User: How does an antibody grip a site where acidic side chains lie among nonpolar patches on strands and loops? The target is a DUF2283 domain-containing protein from Streptomyces.

Target sequence: MHIDYDRENDTAYVSLVAHVADGAAVRQIPVDGVGADAEVFLDVDASGRLLGIEVIGAGGALPVEVLEQASTG

Starting antibody Fv: VH: EVQLVQSGAEVKKPGASVKVSCKASGYTSTLQRIHWVRQAPGQGLEWIGGIREKYGNTIYRRKFQGRVTMTADTSTSTVYMELSSLRSEDTAVYYCARRRSRALGYWGQGTLVTVSS VL: DVQVTQSPSSLSASVGDRVTITCRSSQSLVLGPGKNRLSWYLHKPGKAPQLLIYEASKRASGVPDRFSGSGSGTDFTLTISSLQPEDFATYYCMQLYEVPYTFGQGTKVEIK

The two are predicted to dock like this:
């Protein structure tokens, strides 16, 4: 598991698992209160377990050192 | 600029499967979902699901669960949507789409799938 | 699931008319202060949908200023201030608050 950062689109993804089975994510939960103008979404499976985190506007939502260590895609 | 180019029209019989491709160009990001949306004749737009190319992870609207499979080929920047056990109700134009900022701003040209006896 | 419903289902108007289309959500689409997860699309036969408005009120790049969006929470409006011949189309609202994403049933605008 790791974090990827698309600098051009300012989007990050935190993948908590190496592989998600087809259709395992059944819901994406919006999260408020992170960063000034970010959108944060939690990908969850049918039992409500977290599979990944999508961060739009990541430059204002994640610490700089986290973004610097992220894989660029 | 970003473009999404889809495969050509398909004619299928009931019970068959169809696989539609969507090739992205003009960007290198694989982190955003490619979404699939369809419109049946005389009907509105309907979201089917989406896939994140980099991880191959999918999410499907419940009514399509079990009949739809989305896959990605990162080497060609192409995602696929396969719909099985086709019925006449699946006749529609199928679009792939990608977020531009905070909404679906990039769309493929559409692929007509016709299911007829 | 979040449902969105448009009104009217269709309308006829003349070039130059002001056209108003409404969209109502089964729940609030606000995520953060002033951030409404609603978009509007224009769709013509044989063409891909075209994004007009995002976040309820922000005009997408290249969209003429005669198109405007307003509203918050559960009630949203698309306005075309002076209808042009190229605006003959079906218009859709779409909520992007939560998956599954859902569209309104569409509003067909016909030019008299």
């Amino acid at each position: 598991m790791h974090i990827d950062y698309d600098r051009e689109n300012d989007t990050a993804y935190v993948s908590l698992v190496a592989h998600v089975a087809d259709g395992a994510a059944v819901r994406q939960i919006p999260v408020d209160g992170v960063g000034a103008d970010a959108e944060v979404f939690l990908d969850v499976d049918a039992s409500g377990r977290l599979l990944g985190i999508e961060v739009i506007g990541a430059g204002g939502a994640l610490p700089v050192e986290v973004l610097e260590q992220a894989s660029t895609g | 600029e970003v473009q999404l180019v889809q495969s050509g029209a398909e004619v299928k019989k009931p019970g068959a499967s169809v696989k539609v491709s969507c090739k992205a160009s003009g960007y290198t990001s694989t982190l955003q979902r490619i979404h699939w949306v369809r419109q049946a004749p005389g009907q509105g737009l309907e979201w089917i699901g989406g896939i994140r190319e980099k991880y191959g992870n999918t999410i499907y609207r419940r009514k399509f669960q079990g009949r739809v499979t989305m896959t990605a080929d990162t080497s060609t920047s192409t995602v696929y949507m396969e719909l099985s056990s086709l019925r006449s109700e699946d006749t529609a134009v199928y679009y792939c789409a990608r977020r531009r900022s905070r909404a679906l701003g990039y769309w493929g040209q559409g692929t007509l799938v016709t299911v007829s006896s | 699931d979040v449902q969105v419903t448009q009104s009217p289902s269709s309308l006829s108007a003349s070039v130059g008319d002001r056209v108003t289309i409404t969209c109502r959500s089964s729940q609030s689409l606000v995520l953060g202060p002033g951030k409404n997860r609603l978009s509007w699309y224009l769709h013509k036969p044989g063409k891909a949908p075209q994004l007009l408005i995002y976040e309820a009120s922000k005009r997408a790049s290249g969209v003429p200023d005669r198109f405007s969006g307003s509203g918050s929470g559960t009630d949203f409006t698309l306005t075309i201030s002076s209808l042009q011949p190229e605006d003959f189309a079906t218009y859709y609202c779409m909520q992007l608050y939560e998956v599954p994403y859902t569209f309104g049933q569409g509003t067909k605008v016909e030019i008299k």

Reply: It has to cover nonpolar surface while compensating any charges it strips of water. All structures and binding outcomes here are computed, not measured. Numbering is sequential along each chain. Antibody residues are marked heavy or light, and the rest belong to the target.

User: What happens with heavy arginine 52 to valine plus light leucine 31 to arginine?

Reply: The pair is predicted to be neutral. Heavy Val52 gives up salt bridges to target Asp43 and Glu54 and only grazes Tyr13. Meanwhile, heavy Arg33 picks up Glu54 and light Arg31 pairs with Asp32, so gains may offset losses. Only improvements are carried forward, which leaves the start as the best design so far.

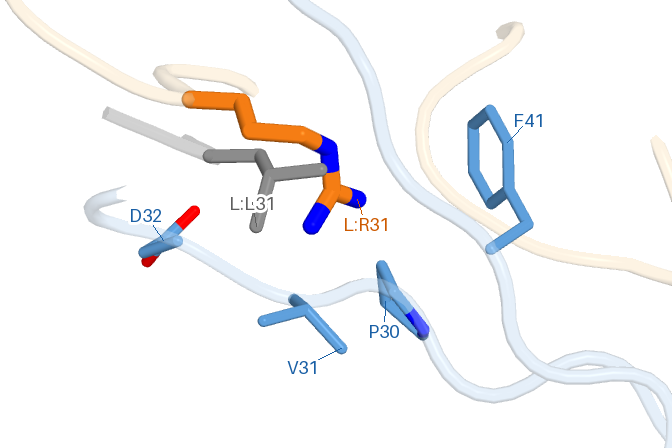
Light leucine 31 to arginine, with the old side chain gray, the new one orange, and target Pro30, Val31, Asp32 and Phe41 blue. Each close-up shows one of several predicted models, with close polar atoms joined by dashes; the text goes by what most predictions agree on, which may be fewer bonds.

User: And light glycine 34 to aspartate?

Reply: Predicted binding is essentially unchanged. Neither residue makes lasting contact with the target, which may be why the added charge is tolerated.

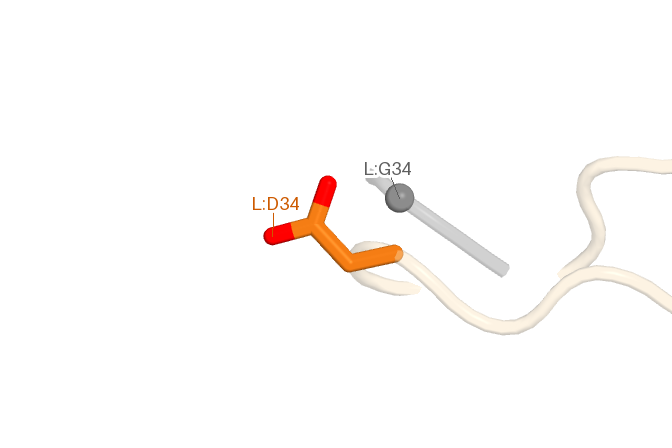
Light glycine 34 to aspartate, with no target residue near enough to draw.

User: What about light tyrosine 97 to methionine?

Reply: This swap is also predicted to be neutral. Both side chains rest against target Pro30, suggesting that a flexible nonpolar chain can stand in for the ring.

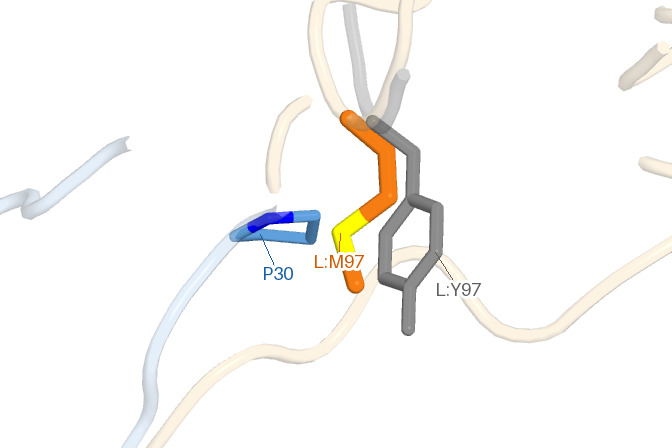
Light tyrosine 97 to methionine, beside target Pro30.

User: Suppose that swap comes with light valine 99 to isoleucine?

Reply: Together they are predicted to boost binding, and both enter the best design so far. Light Met97 keeps the contact with target Pro30. Light Val99 lay against Gln28, whereas the larger isoleucine only brushes Val26 and Gln28. Elsewhere, heavy Leu31 gains Ala12, light Arg37 gains Phe41, and light Lys35 moves its salt bridge from Asp37 to Asp32, while some hydrogen bonds are lost. Since methionine alone is neutral, isoleucine seems to make the difference, perhaps indirectly or in concert with it.

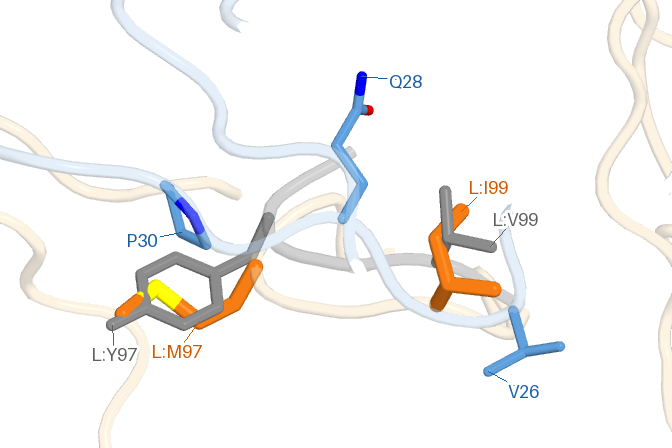
Light tyrosine 97 to methionine and light valine 99 to isoleucine, with target Val26, Gln28 and Pro30.

User: From there, how does heavy arginine 52 to phenylalanine fare?

Reply: It is predicted to bind about as well, so arginine stays. The ring lies against target Tyr13 and Glu54 but cannot form arginine's salt bridges. Neighbours may compensate, as heavy Arg33 pairs with Glu54 and heavy Asn57 hydrogen-bonds to Asp43.

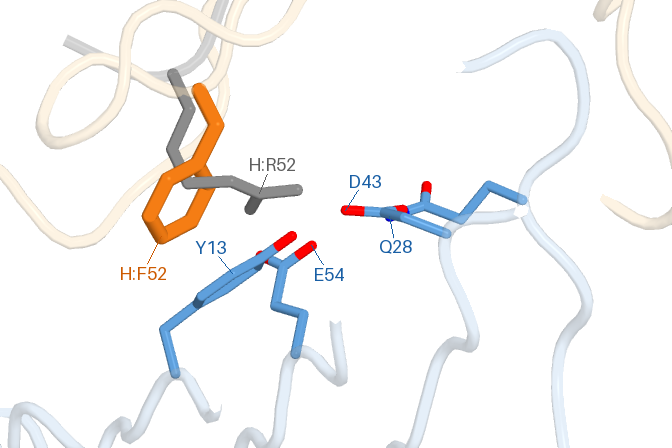
Heavy arginine 52 to phenylalanine, among target Tyr13, Gln28, Asp43 and Glu54.

User: What of heavy arginine 102 to histidine with light leucine 31 to asparagine?

Reply: This variant is predicted to bind far worse. Beforehand, heavy Arg102 hydrogen-bonds to the backbone of target Asp37 and leans on Glu39, while light Leu31 covers Pro30, Val31 and Asp32. Histidine has less reach than arginine, and asparagine is more polar than leucine. However, the new complex cannot be modelled reliably, so its contacts are unknown, and neither swap can be blamed alone.

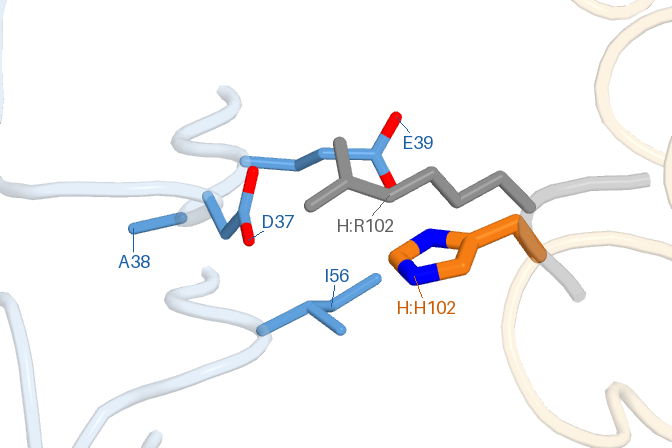
Heavy arginine 102 to histidine, with target Asp37, Ala38, Glu39 and Ile56.

User: And light leucine 31 to tryptophan?

Reply: The calculation disfavors it. Tryptophan retains target Pro30 and Val31, trades Asp32 for Glu39, and hydrogen-bonds to the Ala38 backbone. But light Arg37 loses Phe41 and light Met97 loses Pro30, suggesting that the bulky ring displaces its neighbours.

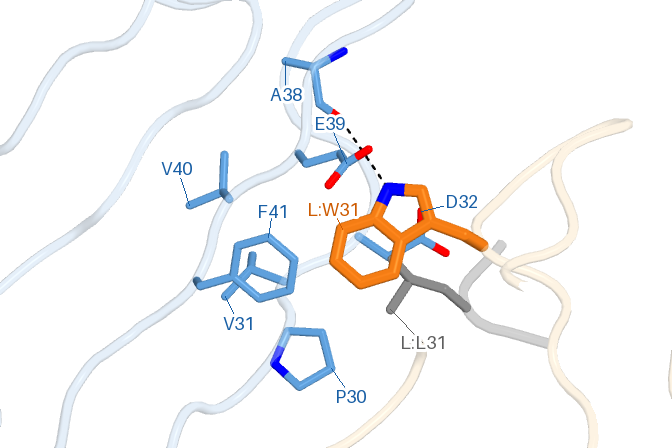
Light leucine 31 to tryptophan, with target Pro30 through Asp32 and Ala38 through Phe41.

User: What does light arginine 37 to lysine do?

Reply: Its predicted effect is neutral. Lysine preserves the salt bridge to target Glu39, and light Leu31 takes over the contact with Phe41. Either positive side chain appears to serve.

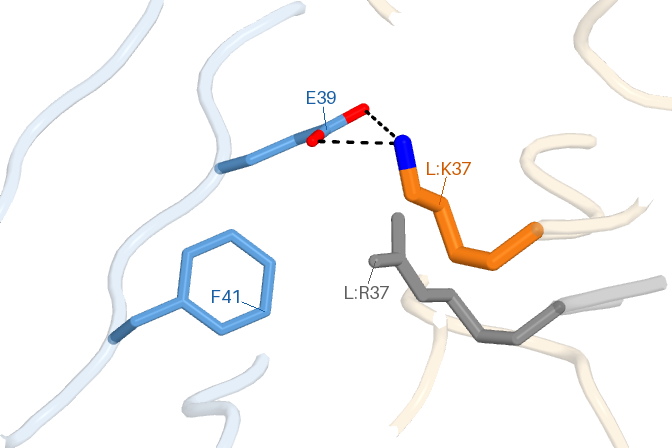
Light arginine 37 to lysine, beside target Glu39 and Phe41.

User: How about heavy asparagine 57 to tyrosine?

Reply: The calculation shows no real preference. Tyrosine keeps asparagine's contact with target Val20 and also reaches Tyr13, but covering that surface brings no evident advantage.

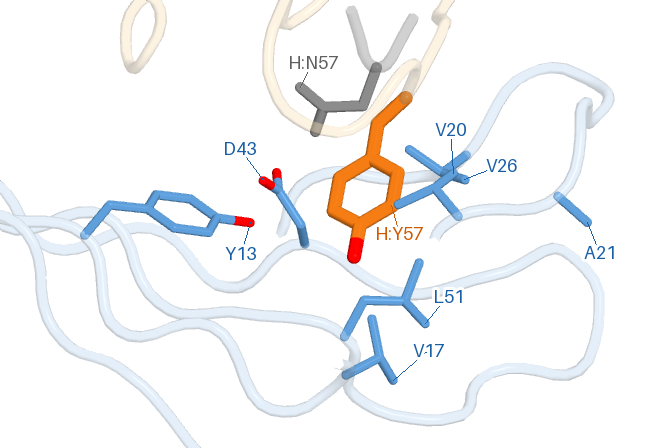
Heavy asparagine 57 to tyrosine, with target residues including Tyr13, Val20 and Asp43.

User: And light arginine 37 to glutamate?

Reply: That swap is predicted to be deleterious. The salt bridge to target Glu39 and the contact with Phe41 disappear, and glutamate finds no stable partner. Given that lysine is tolerated, positive charge is probably what matters here.

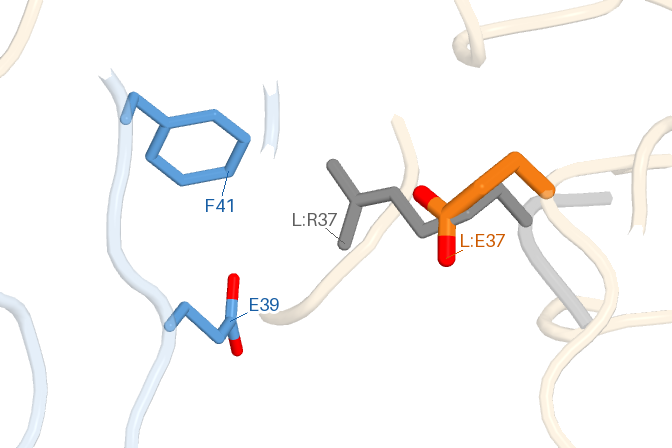
Light arginine 37 to glutamate, with target Glu39 and Phe41.

User: What if heavy isoleucine 59 to methionine accompanies heavy arginine 102 to asparagine?

Reply: The combination is predicted to diminish binding. Heavy Met59 still meets target Ala25 and Arg27 but exchanges Val26 for Gln28. Heavy Asn102 stays against Glu39 but lacks arginine's charge and its hydrogen bond to the Asp37 backbone. That could be costly beside an acidic loop, though either swap may contribute.

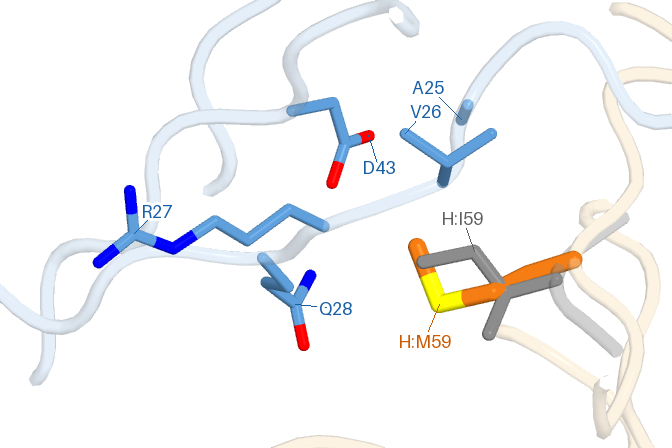
Heavy isoleucine 59 to methionine, with target Ala25 through Gln28 and Asp43.

User: How about heavy leucine 31 to aspartate with heavy arginine 33 to asparagine?

Reply: They are strongly disfavored by the calculation. Heavy Leu31 spans target Asp4, Tyr5, Asp6, Thr11 and Ala12. Aspartate hydrogen-bonds to Thr11 but abandons much of that patch and puts negative charge beside Asp6. Heavy Asn33 merely skims Glu54, losing arginine's salt bridge to Asp43 and hydrogen bond to Gln28. The antibody also shifts on the target. Repulsion and lost attraction plausibly combine, but their shares cannot be separated.

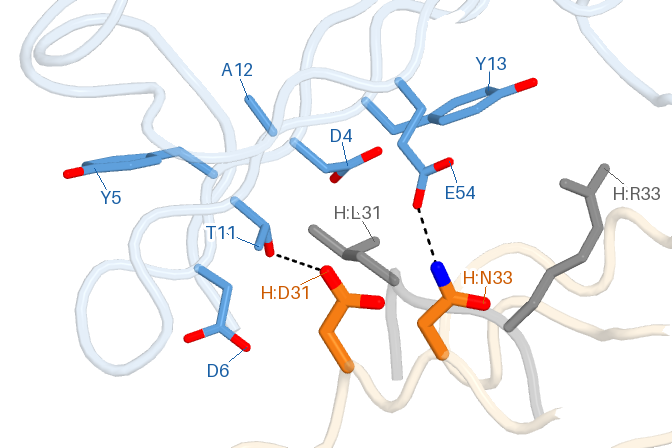
Heavy leucine 31 to aspartate and heavy arginine 33 to asparagine, with target residues including Asp4, Asp6, Thr11 and Glu54.

User: And heavy leucine 31 to isoleucine with light proline 33 to lysine?

Reply: Binding is predicted to stay about level. Isoleucine covers nearly the same patch, exchanging target Tyr5 for Tyr13, as suits a similarly sized nonpolar residue. Light Lys33, like the proline, has only glancing contact with Asp32.

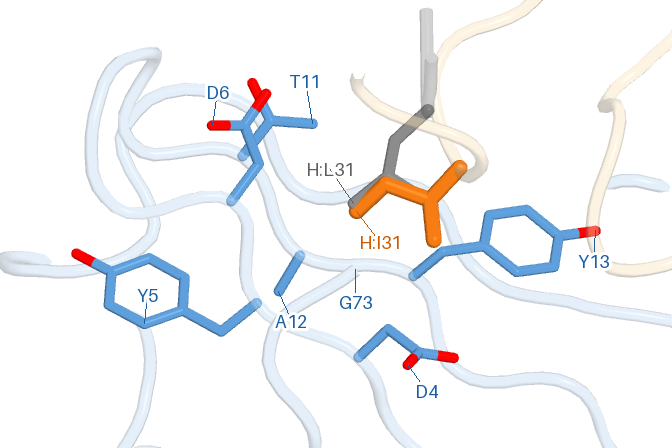
Heavy leucine 31 to isoleucine, with target Asp4 through Asp6, Thr11 through Tyr13, and Gly73.

User: What about heavy leucine 31 to asparagine?

Reply: This variant is predicted to bind worse. Of leucine's patch, only target Asp6 remains in contact, and heavy Arg52 loses its salt bridge to Asp43. Asparagine is uncharged, so losing nonpolar coverage appears harmful even without repulsion.

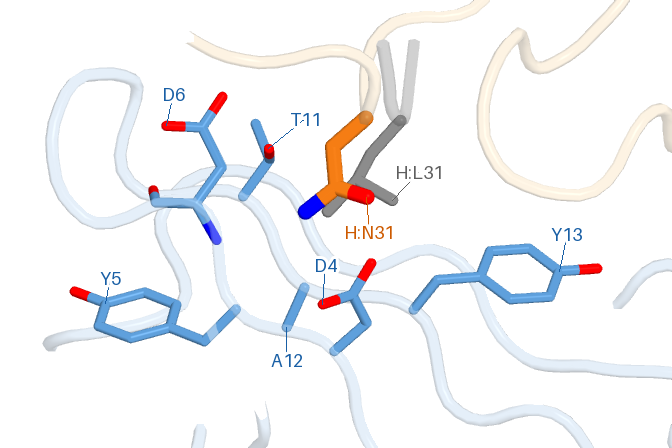
Heavy leucine 31 to asparagine, with target Asp4 through Asp6 and Thr11 through Tyr13.

User: How does heavy serine 101 to glutamate fare?

Reply: It is predicted to be beneficial and joins the best design so far. Neither serine nor glutamate engages the target consistently. Heavy Gln32 gains contact with target Ile56, so an indirect effect on the loops is possible, but the contacts offer no firm explanation.

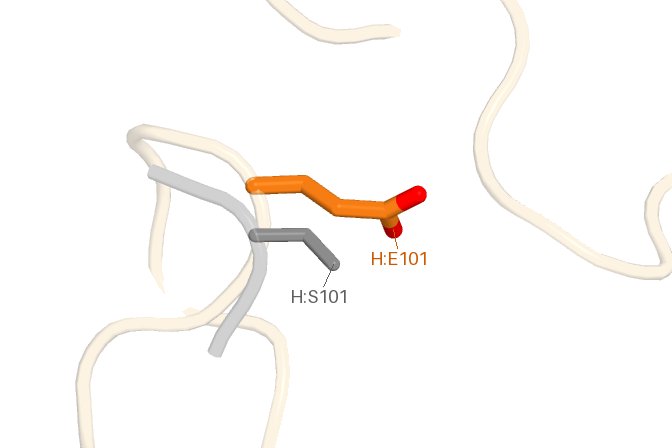
Heavy serine 101 to glutamate, with no target residue within drawing range.

User: On that background, what about heavy arginine 99 to isoleucine plus heavy arginine 102 to lysine?

Reply: The pair is predicted to diminish binding. Heavy Arg99 forms a salt bridge with target Glu39 and rests on Ile56, while isoleucine hardly reaches either. Heavy Lys102 keeps a salt bridge to Asp37 but loses the hydrogen bond to its backbone. Either loss could matter.

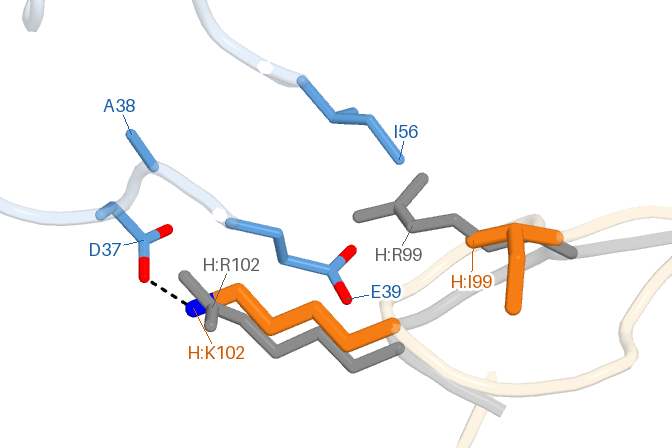
Heavy arginine 99 to isoleucine and heavy arginine 102 to lysine, with target Asp37, Ala38, Glu39 and Ile56.

User: And heavy asparagine 57 to aspartate?

Reply: This swap is predicted to boost binding greatly, and it is kept. Aspartate touches target Val20 just as asparagine does, and it brings negative charge near Asp43, which would ordinarily be unfavorable. These contacts do not explain the gain.

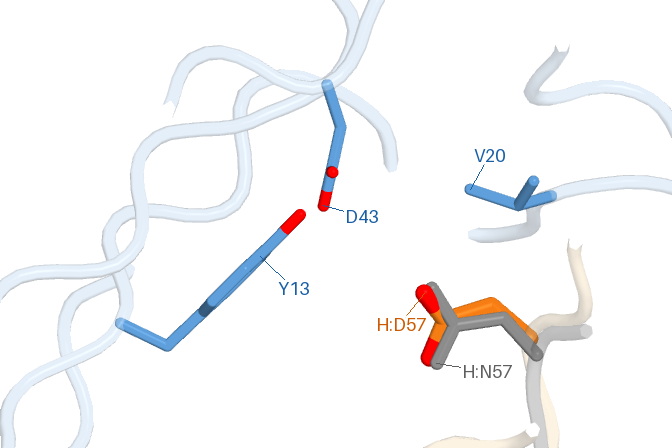
Heavy asparagine 57 to aspartate, with target Tyr13, Val20 and Asp43.

User: Which design comes out best overall?

Reply: The one carrying heavy Asp57, heavy Glu101, light Met97 and light Ile99. It is predicted to bind far better than the start, and its interface is modelled with confidence.

Final sequence: VH: EVQLVQSGAEVKKPGASVKVSCKASGYTSTLQRIHWVRQAPGQGLEWIGGIREKYGDTIYRRKFQGRVTMTADTSTSTVYMELSSLRSEDTAVYYCARRRERALGYWGQGTLVTVSS VL: DVQVTQSPSSLSASVGDRVTITCRSSQSLVLGPGKNRLSWYLHKPGKAPQLLIYEASKRASGVPDRFSGSGSGTDFTLTISSLQPEDFATYYCMQLMEIPYTFGQGTKVEIK

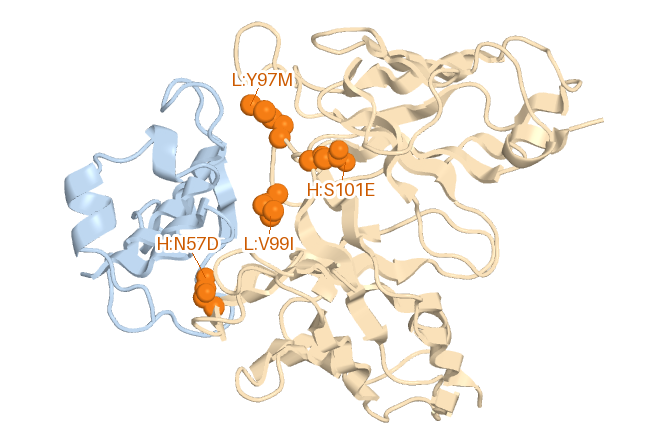
The whole final complex, with the target pale blue, the antibody pale orange, and side chains that differ from the start as orange spheres.

User: So what does this target want from a binder?

Reply: The predictions favor a branched nonpolar side chain at heavy 31, against the target's strands, and a positive one at light 37, facing Glu39. They also support keeping heavy Arg33 by Asp43, and heavy Arg99 and heavy Arg102 by the loop bearing Asp37 and Glu39, although that evidence comes only from paired swaps. Heavy 52 is more forgiving despite its salt bridges.

Aspartate at heavy 57, glutamate at heavy 101, and light Ile99 alongside light Met97 are favored for reasons the contacts leave unclear, so an acidic target does not rule out acidic swaps. What the predictions advise against is a small polar residue at heavy 31, a negative charge at light 37, and a ring as bulky as tryptophan at light 31.